Designing a minibinder against a MaoC-like domain protein

A tryptophan stands out in this binding site, carried on a helix near a strand whose backbone is available for pairing. The target is a MaoC-like domain-containing protein from Actinomycetes, and the binder has 94 residues. Every structure and outcome here is computed, and none is measured.

Target sequence: MTYAAAPGASTRTPEFEVNAPVPPFVRPAGLEAWNRYAAVNDEFVGIHMDDEAGQAAGYPGAIGMGNLVWGWLHCMVEDWLGDRGRLEHLECRFRVPALKGDEITCGGVVSGREVRADGTTVLELDLWAEKQTGERLTSAKGRVELSG

Starting binder: KRFTVEAEHRGPNGDSVRIQLIIDLDTRDASLTLDRLSKKPLTFPEQDVIAKPDDDDDDDELRVRIELFEDDRGNLRIFDKYYLNGEEIPFPNQ

Structure prediction before any mutation:
Amino acid sequence: MTYAAAPGASTRTPEFEVNAPVPPFVRPAGLEAWNRYAAVNDEFVGIHMDDEAGQAAGYPGAIGMGNLVWGWLHCMVEDWLGDRGRLEHLECRFRVPALKGDEITCGGVVSGREVRADGTTVLELDLWAEKQTGERLTSAKGRVELSG
Amino acid sequence: KRFTVEAEHRGPNGDSVRIQLIIDLDTRDASLTLDRLSKKPLTFPEQDVIAKPDDDDDDDELRVRIELFEDDRGNLRIFDKYYLNGEEIPFPNQ
């Protein structure tokens, strides 16, 4: 009888099985979050800070940053994984912006699981960010290499 | 008008981080893709990338200045600026 499974790399925990959810990650949209992001990223653009600028650009008011949501999705996956894996691919499509007062829920689900020839377990993820209304701001796909 | 912007940083020992941005200025659709082959903290020093429209119907030029880094908790941060024909513009839907 032979058994060669390495810990971590071939774990069969329920949270890494197909259809398992990624724990949700909620953030409020508004000037506090957007000003913090602008200061870190040197992105002082009127449509993110000023309702009149947003309205002149065709929005109801000031809008959030897509790259902020990208960062939230990355953070959600990394928090979920801890030291048990590493995000190797994240592809985001930005559909609509957040407005002040929105509550943004990032979520995800394991959509695929396979083992590479070298024994490494890989997870495919479907990910998203949506407003409190159910409207989707961002859709994404991720790929995770589990440790081991 | 659609632009595809690609940038890559290769470190020693086969480490790599690659970014693809796809930006449609007419529809305001955009995508951002990260690919990394690295077990170390992400390093992507500032780069300037110049792109022309995917369809070559005009002379527009998009320049993207971009840098990525991870903080010590693994939170990914991006510095990015966009210039259409030399004039700074926001990222679509941002």
């Amino acid at each position: 009888m032979t058994y060669a499974a390495a810990p971590g790399a071939s774990t069969r925990t329920p949270e890494f099985e197909v259809n398992a959810p990624v724990p949700p990650f909620v953030r409020p949209a508004g000037l506090e979050a957007w000003n913090r992001y602008a200061a870190v990223n040197d992105e002082f653009v009127g449509i993110h800070m000023d309702d009149e600028a947003g309205q002149a650009a065709g929005y109801p008011g000031a809008i959030g940053m897509g790259n902020l949501v990208w960062g939230w999705l990355h953070c959600m996956v990394e928090d979920w994984l801890g030291d048990r894996g590493r995000l190797e691919h994240l592809e985001c499509r930005f559909r609509v912006p957040a407005l002040k007062g929105d509550e943004i829920t990032c979520g995800g689900v394991v959509s695929g699981r396979e083992v590479r020839a070298d024994g490494t377990t890989v997870l495919e993820l479907d990910l998203w960010a949506e407003k409190q209304t159910g409207e989707r701001l961002t859709s994404a796909k991720g790929r995770v290499e589990l440790s081991g | 008008k659609r632009f595809t912007v690609e940038a890559e940083h290769r470190g020693p020992n086969g480490d790599s981080v690659r970014i693809q941005l796809i930006i449609d200025l007419d529809t305001r659709d955009a995508s951002l893709t990260l690919d990394r082959l690295s077990k170390k903290p992400l390093t992507f020093p500032e780069q300037d990338v110049i792109a022309k429209p995917d369809d070559d119907d005009d002379d527009d030029e998009l320049r993207v200045r971009i840098e990525l880094f991870e903080d010590d908790r693994g939170n990914l941060r991006i510095f990015d600026k966009y210039y259409l024909n030399g004039e700074e513009i926001p990222f679509p839907n941002q």

The binder's third strand pairs with target E88, L90, C92 and F94, while binder L32, L34 and L76 gather around the tryptophan, target W70. The sixth strand and C-terminal tail supply further contacts. Each step mutates the incumbent, the best design so far, and mutations carry forward only when they improve on it.

Step 1 is L32W, at a third-strand leucine that rests against target W70 and F94 and pairs with C92. Calculations indicate that it disfavors complex formation. The tryptophan keeps those contacts, so they do not explain the loss, though its bulk may be hard to accommodate.

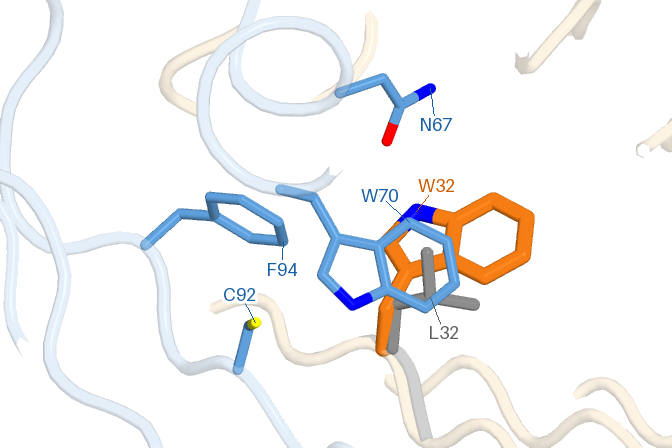
L32W, with the old side chain gray, the new one orange, and target N67, W70, C92 and F94 blue. These views use one predicted model apiece and draw its polar contacts as dashes; the description keeps to bonds found in a majority of the models.

Step 2 examines L34F/Q94N. Binder L34 touches target W70, while the terminal Q94 hydrogen-bonds to target H48 and N67. Predicted binding is enhanced, and this becomes the incumbent. F34 keeps the leucine's contacts and N94 only grazes the target, but binder P92 now meets target I63 and bonds to the G66 backbone. The tail may be better seated, although neither mutation is tested alone.

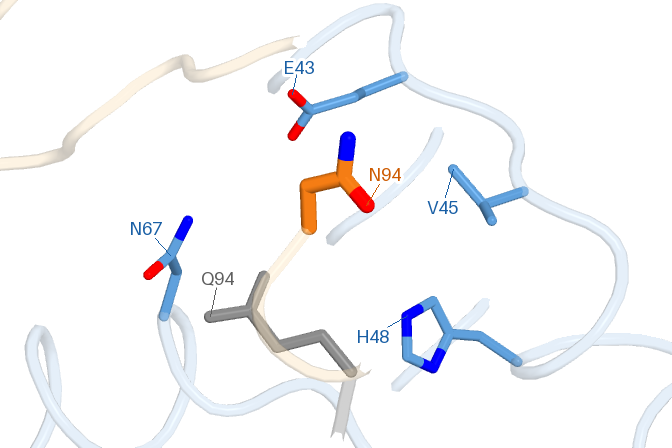
Q94N near target E43, V45, H48 and N67, with the old binder laid onto the new pose.

Step 3 makes D15E on the second strand, where the aspartate has no lasting target contact. The variant is predicted to bind better and is carried forward. E15 makes no steady contact either. Binder I78 gains packing against target W70, but the contacts do not show how the mutation brings this about.

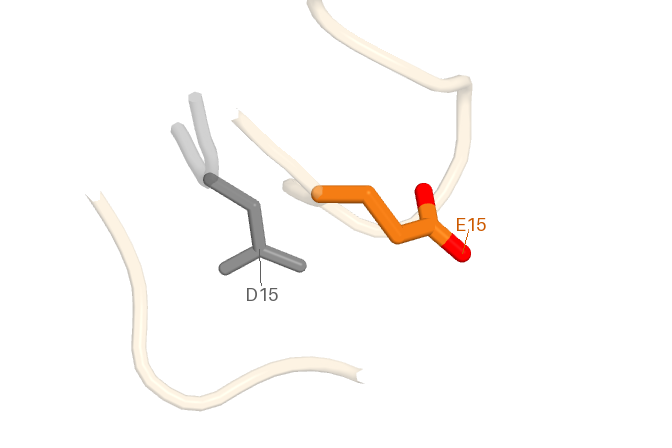
D15E, with the old binder laid onto the new pose and no target residue close enough to draw.

Step 4, R28G, removes a third-strand side chain that skims target I47, A57 and Y59. The modelled complex shows impaired binding. Glycine makes no steady contact, and the binder's tail loses backbone hydrogen bonds to target G66 and N67. Its flexibility may loosen the strand and unsettle the tail.

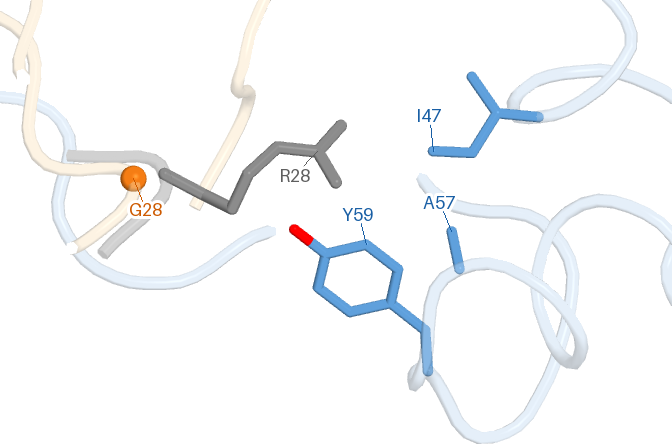
R28G beside target I47, A57 and Y59.

Step 5 combines D29G/L76E/I78G. Binder D29 brushes target F94 and R95; on the sixth strand, L76 lies against target W70 and H74, and I78 against N67 and W70. Modelling suggests a large loss of affinity. All the new residues make only glancing contact, and the pose slips so that binder A30 pairs with target C92 instead of F94. Lost hydrophobic packing and added flexibility are plausible causes that cannot be separated here.

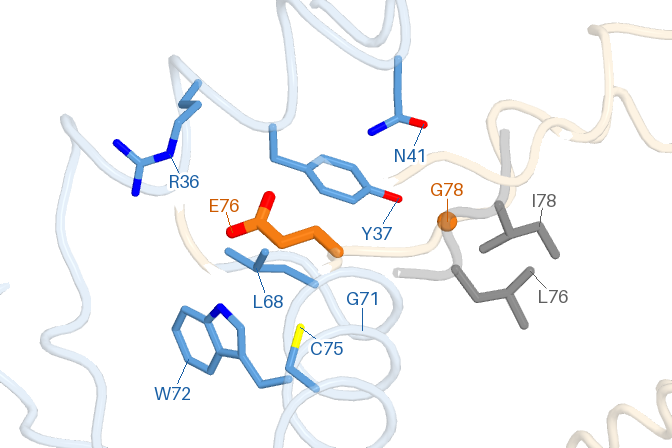
I78G and L76E with nearby target residues, including Y37, N41, L68, W72 and C75.

Step 6 brings F91M/N93R to the tail, where F91 grazes target I47 and H48, and N93 bonds to target N67 and touches F94. The swap is expected to leave an equally good binder, so the incumbent stays. R93 still engages both partners and M91 remains peripheral. Small gains elsewhere may offset a lost bond to target G66.

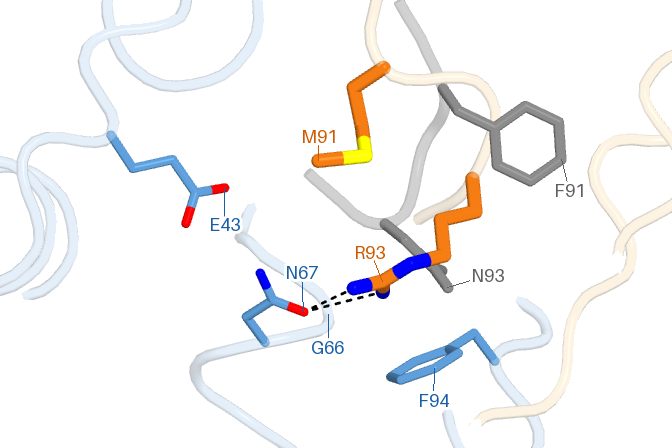
N93R and F91M near target E43, G66, N67 and F94, with the old binder laid onto the new pose.

Step 7 tries L76I, at the leucine lying against target W70 and H74. Calculations indicate that it is roughly neutral toward complex formation, and it is not kept. Isoleucine still touches H74, while its backbone hydrogen-bonds to W70. Similar size and hydrophobicity probably make it a fair substitute.

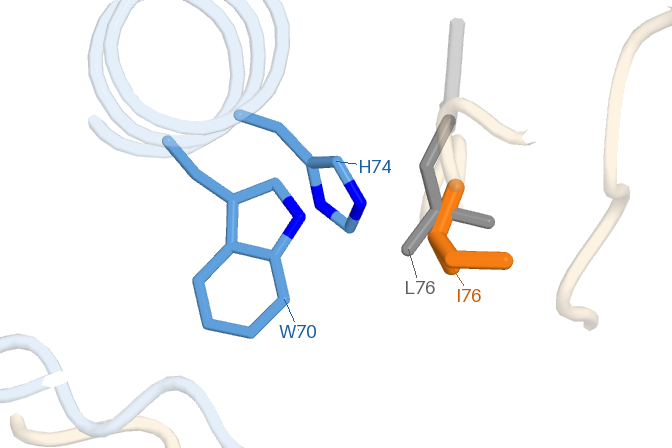
L76I beside target W70 and H74.

Step 8 examines R28L/T33K/P92Q. Binder R28 skims target Y59, T33 rests on target E91, and P92 bonds to the backbone of target G66. Predicted binding is diminished. Yet L28 settles against target Y59, K33 adds target H89, and Q92 adds a bond to target F94. These gains do not explain the result; losing proline's rigidity is one possible cost.

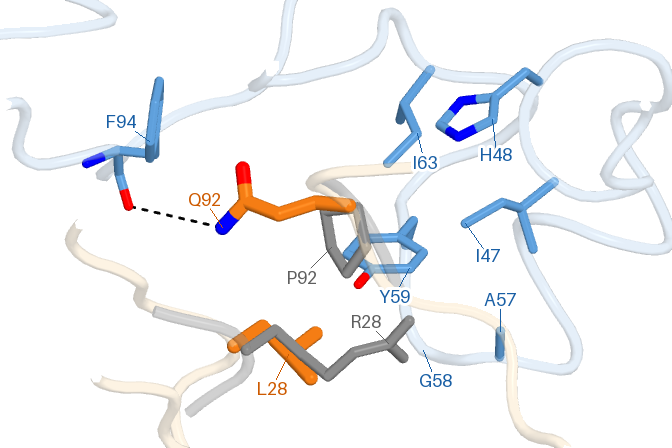
P92Q and R28L with nearby target residues, including I47, H48, Y59, I63 and F94.

Step 9 is N75A/D80K/P92N. On the sixth strand, N75 brushes target C75 and D80 hydrogen-bonds to target N67, while P92 holds the tail to target G66. The variant is predicted to bind worse. A75 stays marginal and K80 keeps its bond, but N92 trades G66 for target I47 and H48, and binder N93 loses its backbone bonds to N67. A displaced tail may contribute.

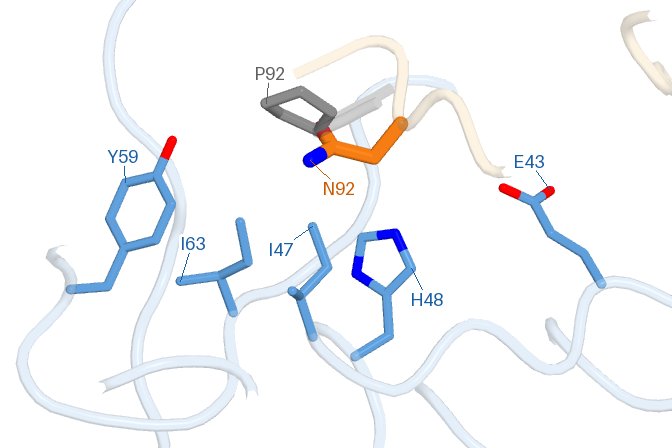
P92N near target E43, I47, H48, Y59 and I63.

Step 10, N75S/L76I, changes neighbors that respectively graze target C75 and cover target W70 and H74. The modelled complex shows essentially unchanged binding, and the incumbent stands. Both new side chains lean on H74, suggesting that this patch tolerates conservative exchanges.

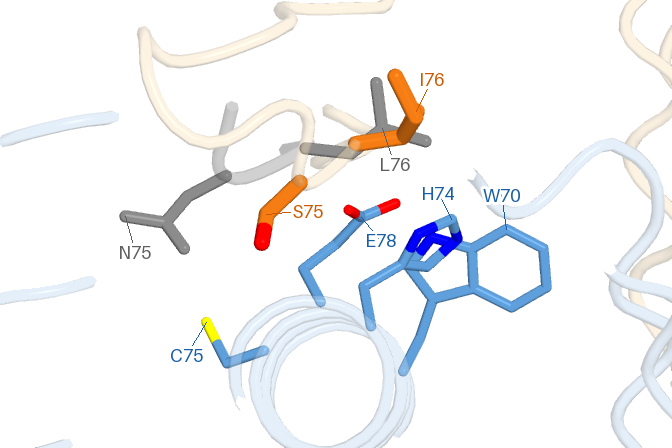
L76I and N75S beside target W70, H74, C75 and E78.

Step 11 introduces A30W/S38Q/L76T. Binder A30 and the loop residue S38 bond through their backbones to target F94 and R86 respectively, and L76 covers target W70 and H74. Modelling suggests that the binder loses a great deal of affinity. W30 adds packing against target G66 and F94, but Q38 and T76 hardly reach their partners, and binder L32 loses contact with F94. Crowding at 30 and a smaller, more polar residue at 76 could both matter.

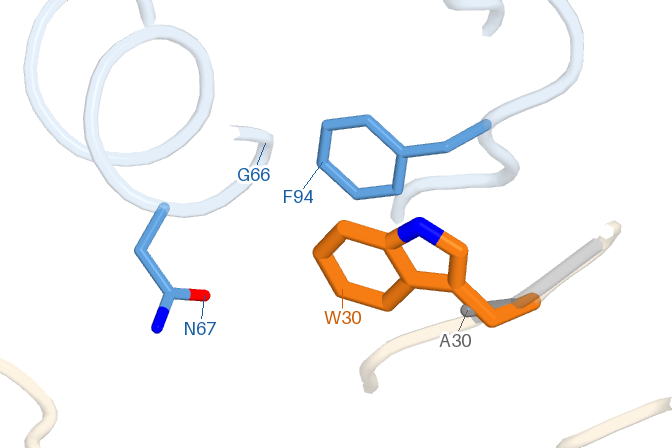
A30W beside target G66, N67 and F94.

Step 12 applies F34L/L76I/D80T. Binder F34 and L76 both touch target W70, while D80 bonds to target N67 but sits near the like-charged target E43. The swap is expected to give a stronger binder, which becomes the incumbent. L34 and I76 both meet W70, T80 keeps the N67 bond, and binder F79 gains target Y37 and V40. Relief of charge repulsion is a reasonable explanation, though D80T is not isolated.

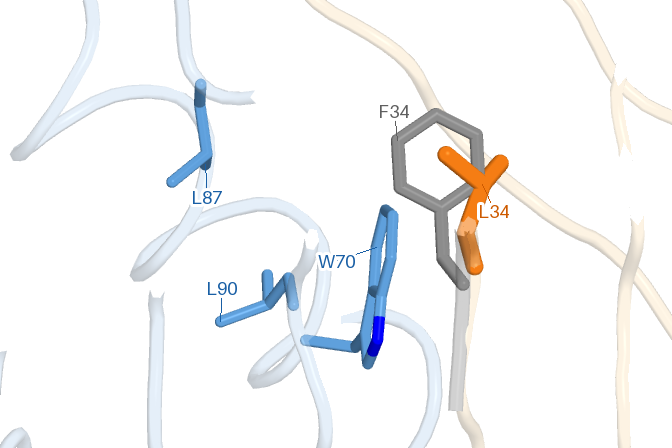
F34L beside target W70, L87 and L90.

Step 13, T80K, replaces the threonine bonded to target N67. Calculations indicate that it disfavors complex formation. Lysine also bonds to N67, but binder N93 loses hydrogen bonds to that residue and F79 leaves target Y37. A long, charged side chain may disturb the tail, consistent with step 9.

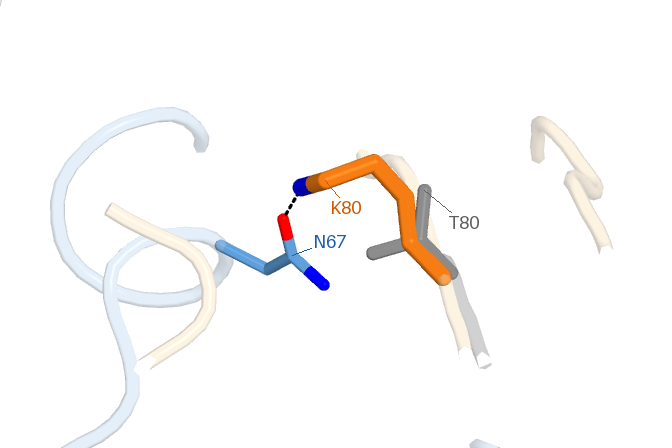
T80K beside target N67.

Step 14 examines R28Y/A30D. In this incumbent, R28 hydrogen-bonds to target Y59 and A30 pairs with target F94. Predicted binding is largely unaffected, and neither mutation is kept. Y28 lies along target F94 through P97, perhaps compensating for the lost bond, while D30 preserves the backbone pairing.

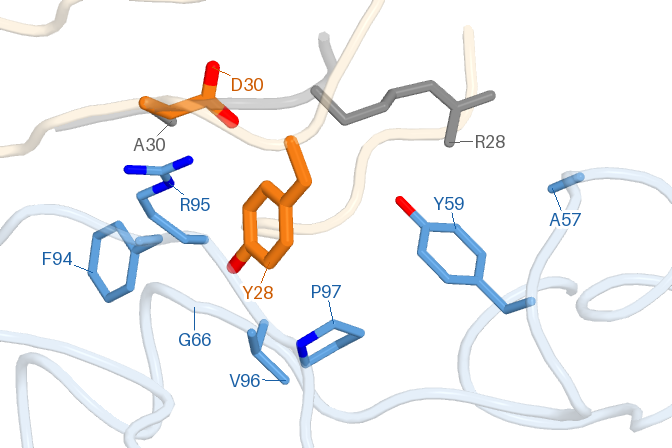
R28Y and A30D with nearby target residues, including Y59, F94, R95, V96 and P97.

Step 15 makes T33I/F79V, where T33 touches target E91 and F79 touches target Y37 and V40. The variant is predicted to bind about as well, leaving the incumbent in place. I33 keeps E91, V79 shifts to target N41, and binder R77 picks up Y37, which may make up for the missing ring.

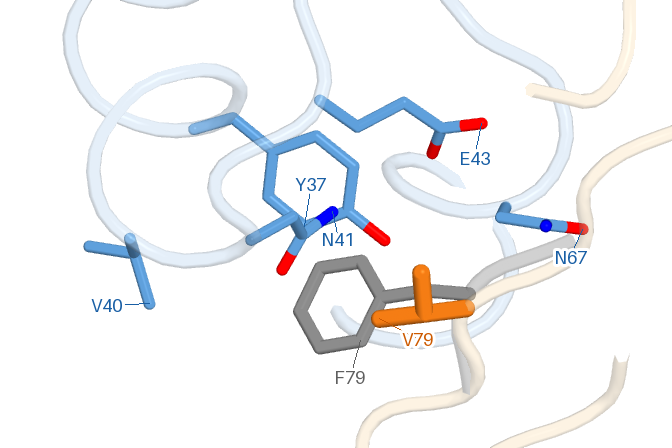
F79V near target Y37, V40, N41, E43 and N67.

Step 16 is I76Y, at the isoleucine seated against target W70 and H74. The modelled complex shows impaired binding. Tyrosine keeps H74 but loses W70, and binder L32 gives up its backbone bond to W70 too. The larger, flat ring probably fits this space less well than leucine or isoleucine.

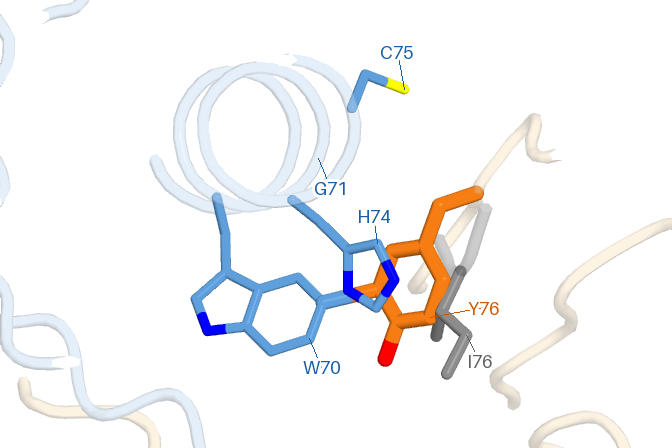
I76Y beside target W70, G71, H74 and C75.

The best design is the one from step 12, predicted to bind far better than the start. It carries D15E/L76I/D80T/Q94N, with position 34 back at leucine.

Final binder: KRFTVEAEHRGPNGESVRIQLIIDLDTRDASLTLDRLSKKPLTFPEQDVIAKPDDDDDDDELRVRIELFEDDRGNIRIFTKYYLNGEEIPFPNN

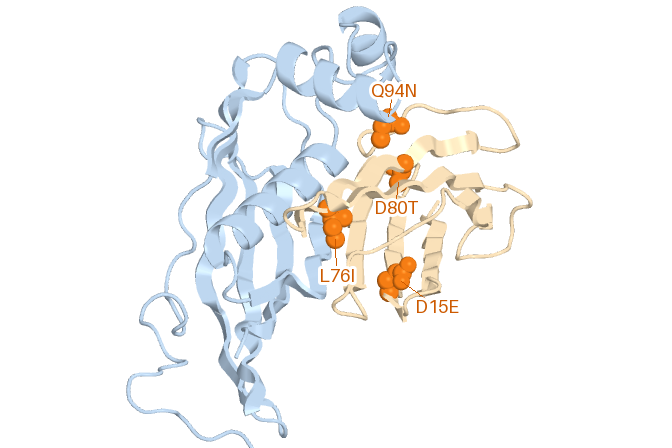
The final complex, with the target pale blue, the binder pale orange, and side chains that differ from the start as orange spheres.

The predictions favor a binder whose positions 30, 32, 34 and 36 pair with the backbones of target F94, C92, L90 and E88, with binder D35 and K39 forming salt bridges to target R143 and E145. Around target W70 they favor medium-sized hydrophobic side chains: leucine at 32, leucine or phenylalanine at 34, leucine or isoleucine at 76, and isoleucine at 78. A small, neutral hydrogen-bonding residue appears to suit position 80, alongside a tail that keeps P92 against target G66 and reaches N67 and H48. Binder positions 33, 75 and 79 allow some variation.

They disfavor tryptophan at 32, tyrosine at 76, lysine at 80 and glycine at 28. The largest predicted losses both involve a polar residue at 76 among other mutations, so the safer choice is to keep compact hydrophobic packing around target W70.